# A nanobody against a Deinococcus nuclear transport factor 2 family protein

The nanobody covers a largely helical surface of its target, a nuclear transport factor 2 family protein from Deinococcus. Glutamines and charged side chains lie here among small hydrophobic patches.

Target sequence: MIEQLIQVYFDGLYTSDPQKLSRVFHPQAHYITPSQGDFLQLSLQAYLQRVSQRTSLEGSGFIRTDHIEQIELLTEDTALAVVKCSLPGRHFTDLLALVKTEGRWTIVSKVFHWEPLPDSERMTP

Starting nanobody: QVQLQESGGGLVQPGGSLRLSCAASGSTISKYILGWYRQPPGKQREWVATILPNGNTFYADSVKGRFAISRDNAKNTVYLQMNDLKPEDTAVYYCNAGRVYYDSWGQGTQVTVSS

Computed backbone of the complex, before any changes:
């Protein structure tokens, strides 16, 4: 179920857990952002390496604001989702492309934009 | 549903080595995301290492170069080789095996690094 997959994705981001993220991404998935005016594209390997270098927010006092804006089933094996999430000082809008192979949904593309999150900066304990 | 059983924990001196094993039953592990976590005394459980079905491995910075995760699909077992152990490696070590929606945890095995 796509909603359950996205909850694992949110948990993986919040805890900075490469193993949780590995469960929801296709091995050939790409991470793409135009934020800061530069185009950045990473393989899944490179993306998970970046995640492994971040500290988990669990126990930090940071309040989660992640949620699903939209899920669109395009066919029985293709979908897209628009989701929102936050890390300290940044608010993210993610466009996720999903495919179903061998009876299982995975994310094949994460395209996102981030922007400053002033309230999070002021409310971080 | 996969069931997991860790073994190989114990007491070891600083600089020593241990090999943890995690035997799986109820399902084959070849398509699972496999990993190790640890919970130091009085702290939250933290990620240690992951091995993907394609063989790629990832490590927490605190263990890189000292720990090695591996899998033996024929024995349905995942391993954590721990070398150059330090007192800060003292923790209960947990095996985790996951697919997209579900994961399973072992019961944990204690590793204590002390002189």
């Amino acid at each position: 179920m796509i909603e359950q997959l996205i909850q694992v994705y949110f948990d993986g981001l919040y805890t900075s857990d490469p193993q949780k993220l590995s469960r929801v991404f296709h091995p050939q998935a790409h991470y793409i952002t135009p934020s800061q005016g530069d185009f950045l594209q990473l393989s899944l390997q490179a993306y998970l390496q970046r995640v492994s270098q971040r500290t988990s927010l669990e126990g930090s006092g940071f309040i989660r604001t992640d949620h699903i804006e939209q899920i669109e089933l395009l066919t029985e094996d293709t979908a897209l989702a628009v989701v929102k999430c936050s890390l300290p000082g940044r608010h993210f809008t993610d466009l996720l492309a999903l495919v179903k192979t061998e009876g299982r949904w995975t994310i094949v593309s994460k395209v996102f934009h981030w922007e400053p999150l002033p309230d999070s900066e002021r409310m971080t304990p | 549903q996969v069931q997991l059983q860790e073994s190989g924990g114990g007491l070891v001196q600083p600089g020593g080595s241990l090999r943890l094993s995690c035997a799986a039953s109820g399902s084959t592990i070849s398509k699972y995301i496999l990993g190790w976590y640890r919970q130091p005394p009085g702290k939250q459980r933290e990620w240690v290492a992951t091995i993907l079905p394609n063989g790629n491995t990832f490590y927490a910075d605190s263990v890189k170069g000292r720990f090695a995760i591996s899998r033996d699909n024929a024995k349905n077992t995942v391993y954590l080789q721990m070398n150059d152990l330090k007192p800060e490696d003292t923790a209960v070590y947990y095996c985790n095996a996951g697919r997209v929606y579900y994961d399973s945890w072992g019961q944990g095995t204690q590793v204590t690094v002390s002189s």

Every structure and every effect on binding here is a computational judgment, not a measurement. Residues are numbered sequentially along each chain, not by an antibody scheme.

At the start, target Gln19 meets binder Ile33, Gly35, Tyr37, Thr50 and Asn96, while the binder's CDR3 loop reaches target Arg23 and the N-terminal helix. Each step alters the parent sequence, the best design so far.

## CDR3 beside target Gln19 and Arg23

Step 1. The model suggests that changing Gly98 to Tyr in CDR3 leaves affinity far lower than before. The glycine has no consistent target contact, and with tyrosine the nanobody cannot be placed reliably. The ring may lack room, or the loop may need glycine's backbone freedom.

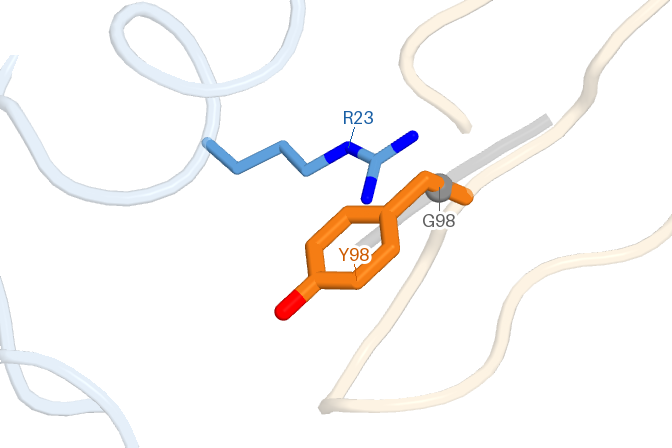
Gly98 to Tyr near target Arg23, with the old residue gray, the new orange and the target blue. Dashes in these pictures mark polar contacts in a single prediction; only those that persist from model to model count as bonds in the text.

Step 2. With Asn96 to Asp and Val100 to Ile, both in CDR3, predicted binding drops sharply. In the parent sequence, Asn96 hydrogen-bonds to target Gln19 and Val100 rests against target Leu5; the variant has no dependable pose. Aspartate loses the amide's hydrogen-bond donor and isoleucine adds bulk, and either could be responsible.

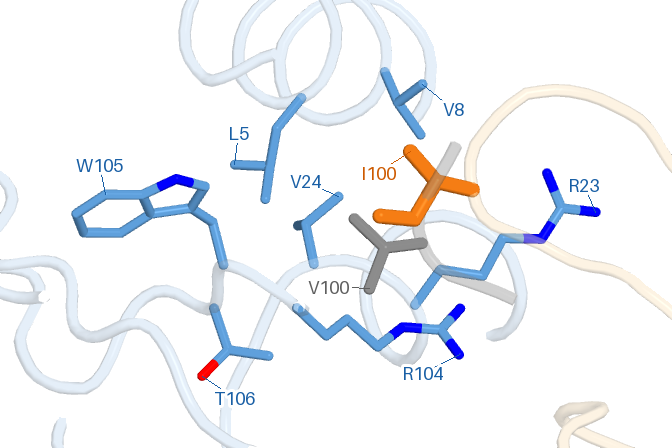
Val100 to Ile among target Leu5, Val8, Arg23 and Val24.

Step 3. The computed outcome of Ile33 to Phe in CDR1, together with Gly98 to Leu, is a large loss of engagement. Ile33 lies against target Gln19 and Arg23, and no convincing complex emerges with both positions enlarged. Crowding is plausible, but the two effects cannot be separated.

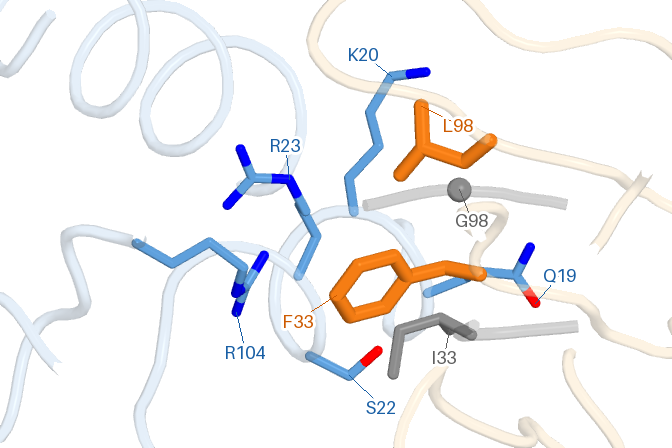
Ile33 to Phe and Gly98 to Leu, with target Gln19, Ser22 and Arg23.

Step 4. After Gly98 to Arg, the modelled interface is plausibly far less stable. The binder's placement again becomes uncertain. A positive charge near target Arg23 may contribute, but neutral tyrosine also fails, which points to the loss of glycine itself. The starting nanobody remains the parent sequence.

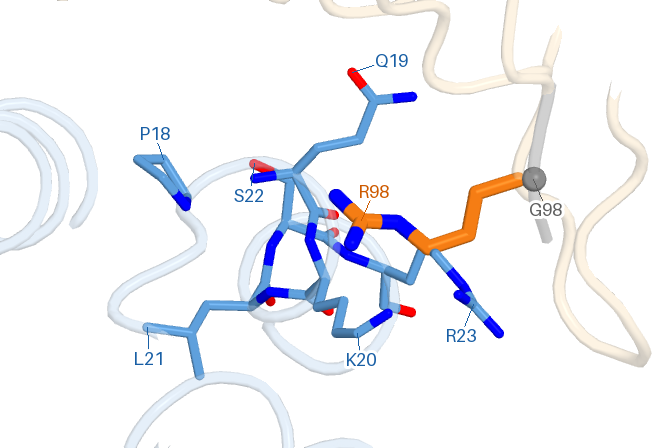
Gly98 to Arg laid onto the earlier pose, beside target Pro18 through Arg23.

## CDR3 near target Arg23 and Arg104

Step 5. The model suggests that Arg99 to Met with Tyr102 to His leaves affinity higher than before. Binder Arg99 sits near the like charge of target Arg104; methionine removes that pairing and keeps the backbone hydrogen bond to target Arg23. Position 102 only grazes Arg23 before and after, while binder Ile33 gains a backbone hydrogen bond to target Gln19. Relief of repulsion is a likely explanation, though neither substitution is tested alone. Both are carried forward.

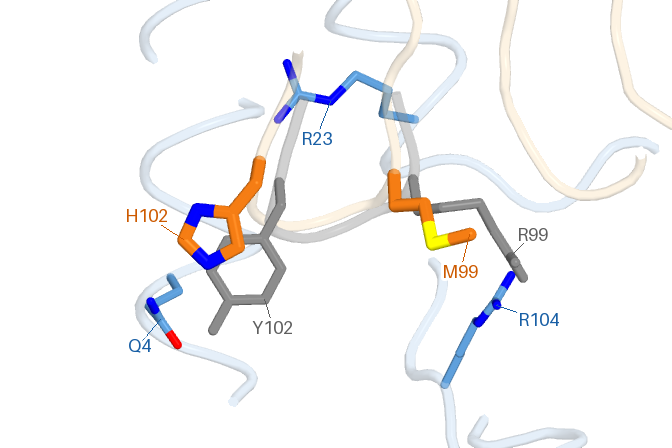
Arg99 to Met and Tyr102 to His, with target Gln4, Arg23 and Arg104.

Step 6. With His102 to Ser, predicted binding stays about level. Serine, like histidine, merely brushes target Arg23, so the ring appears to contribute little. The parent sequence keeps histidine.

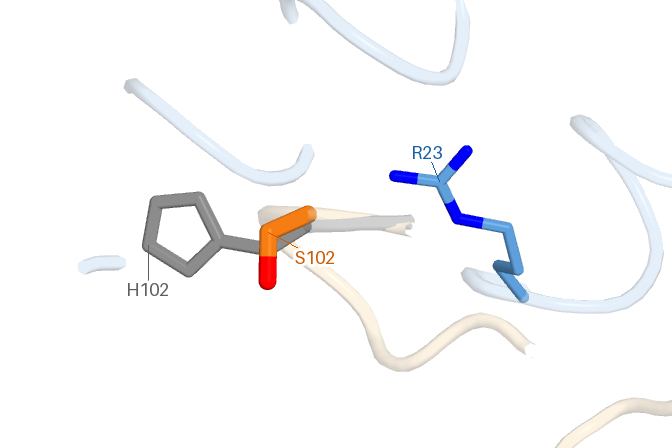
His102 to Ser beside target Arg23.

Step 7. The expected outcome of Gly98 to Phe is a large loss of engagement. Glycine now lies just within reach of target Arg23, and phenylalanine leaves the complex poorly defined. Aromatic, aliphatic and charged replacements have all accompanied steep losses, suggesting a constraint of space or backbone shape.

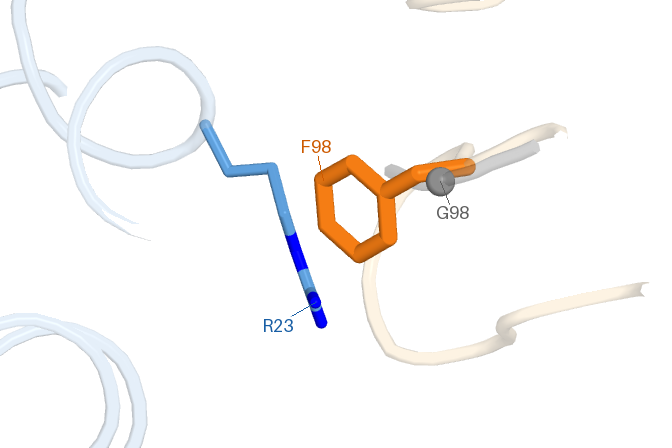
Gly98 to Phe beside target Arg23.

Step 8. After Val100 to Gly, the modelled interface is plausibly far more stable. Valine's packing against target Leu5 disappears, but glycine keeps the backbone hydrogen bond to target Arg23 and adds a direct main-chain pairing with that residue. Removing the branched side chain probably lets the loop settle closer.

Elsewhere, binder Gly35 gains a backbone hydrogen bond to target Gln19, binder Asn56 bonds to target Gln45, and binder Gln44 meets target Glu58. Hydrogen bonds from binder Asp61 to target Gln49 and Gln53 are lost, as is the Met99 backbone bond to Arg23. The gain may therefore reflect a wider adjustment. Gly100 joins the parent sequence.

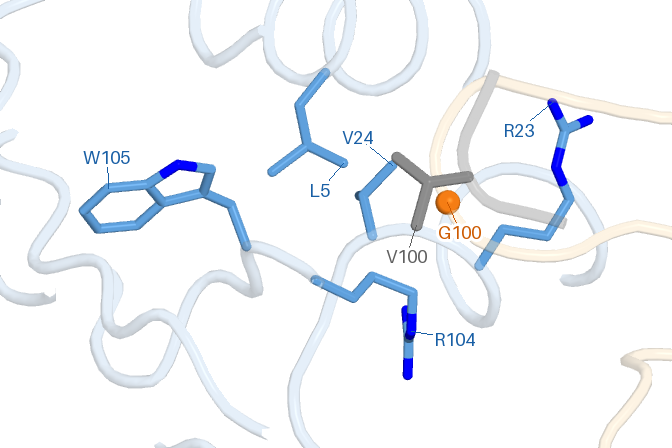
Val100 to Gly, with target Leu5, Arg23, Val24 and Arg104.

## CDR3 between the target's N terminus and arginines

Step 9. The model suggests that Tyr101 to Thr leaves affinity far lower. The tyrosine lies against target Met1 and Gln4, hydrogen-bonds to Gln4, and bonds to target Arg23 through its backbone. The threonine variant finds no reliable pose, perhaps because a short, branched side chain cannot cover the same surface.

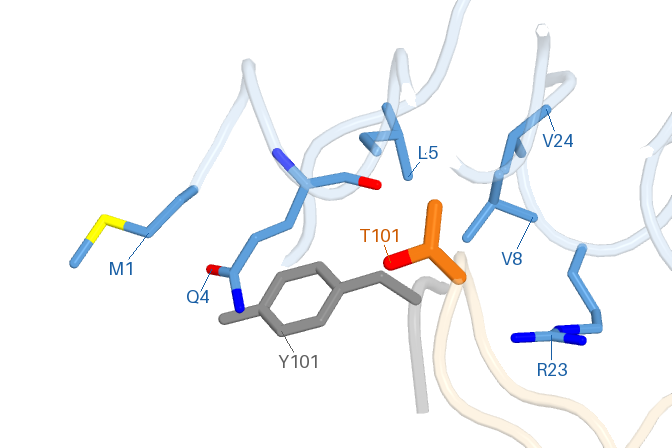
Tyr101 to Thr laid onto the earlier pose, with target Met1, Gln4, Leu5 and Arg23.

Step 10. With Tyr59 to Thr in CDR2 alongside Tyr101 to Thr, predicted binding falls steeply. Binder Tyr59 makes only glancing contact with target Ser52, and the variant's placement is uncertain. The substitution at 101 produces such a loss alone, so little can be concluded about position 59.

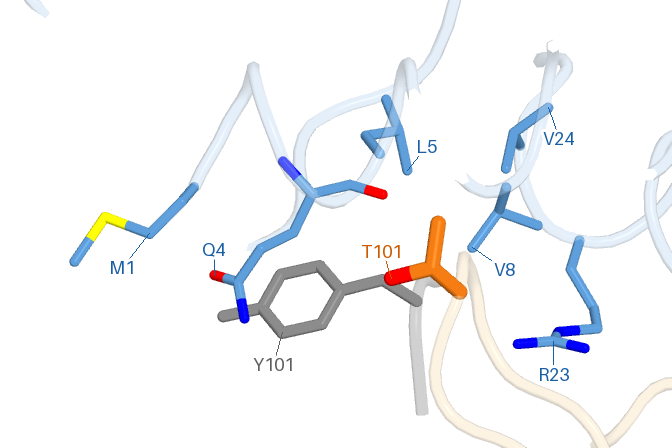
Tyr101 to Thr from the paired variant, laid onto the earlier pose near target Met1, Gln4 and Arg23.

Step 11. The computed outcome of His102 to Asp with Asp103 to Glu is a large loss of engagement. In the parent sequence, Asp103 lies against target Arg23 in a salt bridge. The variant docks differently: Asp102 forms salt bridges with target Arg50 and Arg54, while Glu103 pairs with target Arg90 and touches Pro88. These attractive-looking contacts belong to a much less favored complex.

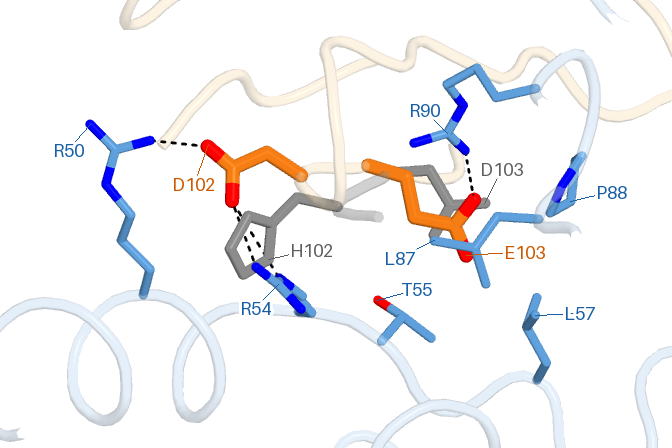
His102 to Asp and Asp103 to Glu, with the old binder laid onto the new pose near target Arg50, Arg54 and Arg90.

Step 12. After His102 to Asp alone, the modelled interface is plausibly far less stable. A marginal contact with target Arg23 gives way to no trustworthy pose, so this substitution could account for the preceding loss. The contacts do not explain why serine is tolerated and aspartate is not.

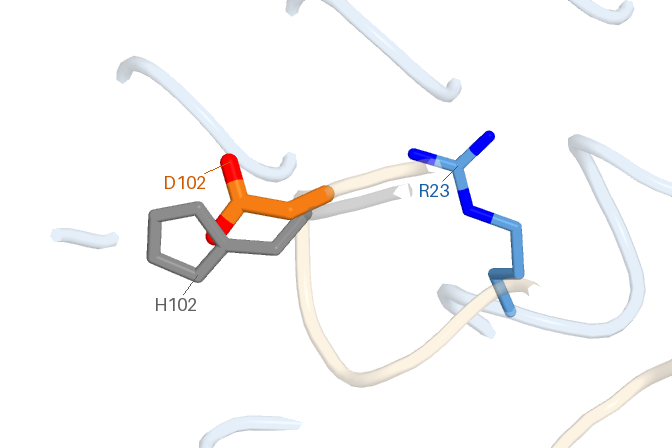
His102 to Asp laid onto the earlier pose, beside target Arg23.

Step 13. The model suggests that Met99 to Ser leaves affinity about where it was. Methionine's packing against target Arg104 is exchanged for a hydrogen bond to the same residue. That such different neutral side chains serve equally supports the inference that avoiding positive charge matters most here. The parent sequence is still that of step 8.

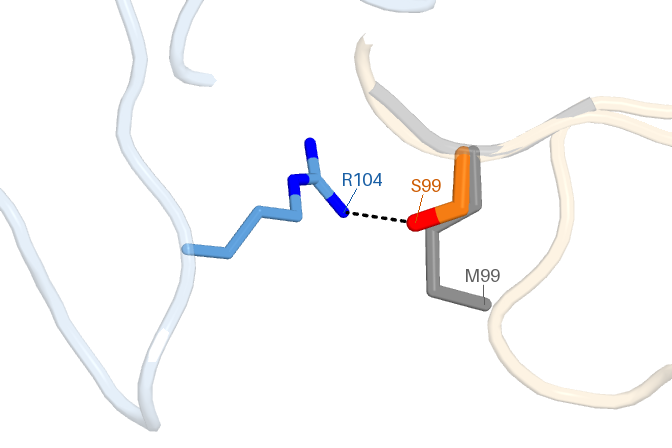
Met99 to Ser beside target Arg104.

## The binding loops around target Gln19, Gln4 and Gln45

Step 14. With Gly35 to Asn in CDR1, predicted binding goes down sharply. The glycine backbone hydrogen-bonds to target Gln19, whereas the variant has no well-defined placement. An added side chain may intrude on the space that Gln19 occupies.

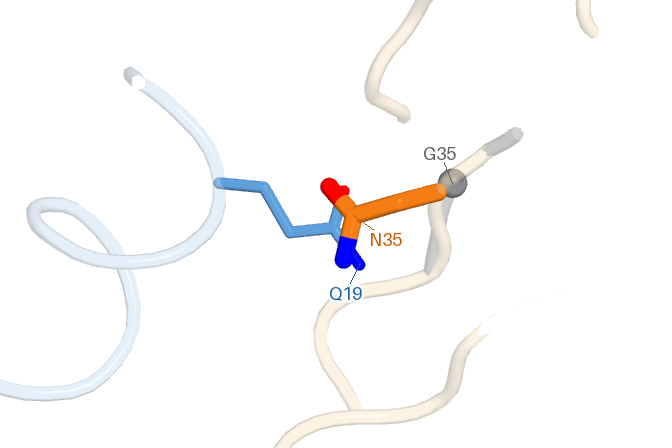
Gly35 to Asn laid onto the earlier pose, beside target Gln19.

Step 15. The expected outcome of Tyr101 to Arg is a large loss of engagement. The pose shifts, and in place of tyrosine's contacts with target Met1 and Gln4, arginine lies against target Arg54 and Phe92. It forms a salt bridge with target Asp94 but approaches the positive Arg54 and Lys110, and binder Ile33 loses its backbone bond to target Gln19. Together with the threonine result, this suggests that the original site needs tyrosine's flat ring, its hydroxyl, or both.

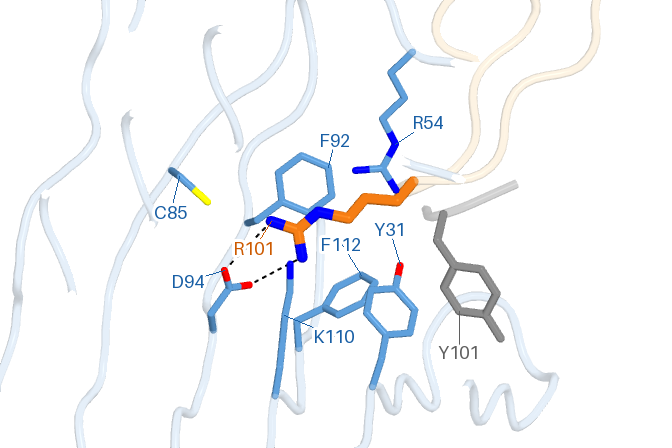
Tyr101 to Arg, with the old binder laid onto the new pose near target Arg54, Phe92, Asp94 and Lys110.

Step 16. After Asn56 to Ser in CDR2, the modelled interface is plausibly more stable. Serine keeps the hydrogen bond to target Gln45 without asparagine's packing, and binder Gly35 loses its backbone bond to target Gln19. The smaller side chain may fit more easily, but the contacts alone do not explain the gain. Ser56 is retained.

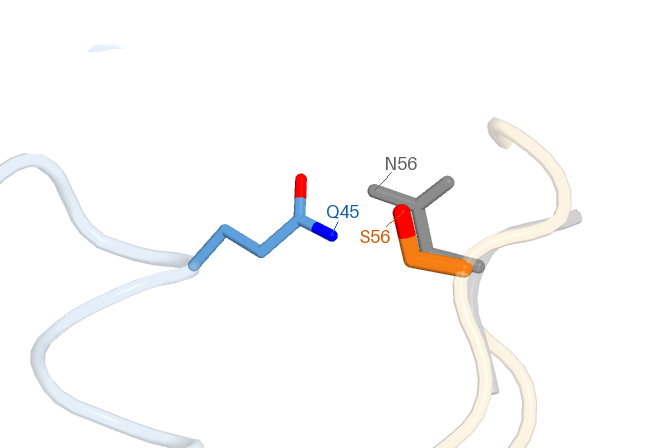
Asn56 to Ser beside target Gln45.

## The whole interface

The best design combines Asn56 to Ser, Arg99 to Met, Val100 to Gly and Tyr102 to His. Its interface is confidently modelled, and its predicted binding is far better than at the start.

Final nanobody: QVQLQESGGGLVQPGGSLRLSCAASGSTISKYILGWYRQPPGKQREWVATILPNGSTFYADSVKGRFAISRDNAKNTVYLQMNDLKPEDTAVYYCNAGMGYHDSWGQGTQVTVSS

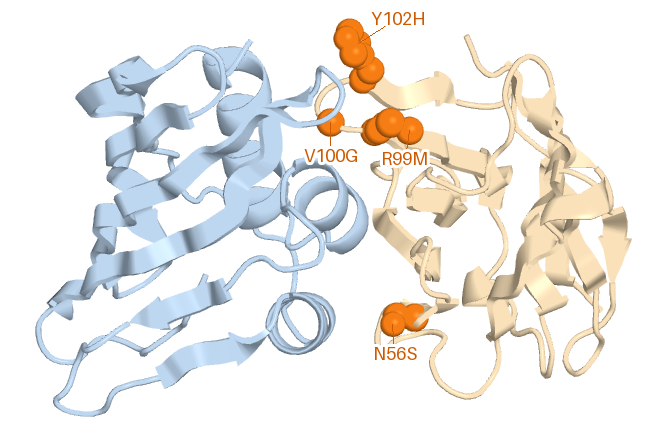
The final complex, with the target pale blue, the binder pale orange and the side chains that differ from the start as orange spheres.

The predictions favor a binder organized around target Gln19 and Arg23. Binder Thr50 and Asn96 offer Gln19 neutral hydrogen-bonding groups, Ile33 lays a hydrophobic side chain across both target residues, and Asp103 answers the charge of Arg23. Aromatic rings cover the surrounding surface: binder Tyr101 on target Met1, Gln4 and Leu5, Tyr37 and Trp47 around target Asp17, and Phe58 on target Gln45, Leu48 and Gln49. Of these rings only Tyr101 is tested, and neither replacement is tolerated.

Elsewhere on the binder, the predictions favor glycine at 35, 98 and 100, a small polar side chain at 56, a neutral one at 99, and histidine or serine at 102. They argue against added bulk at 35 or 98, aspartate at 102 and, less certainly, a positive charge facing target Arg104.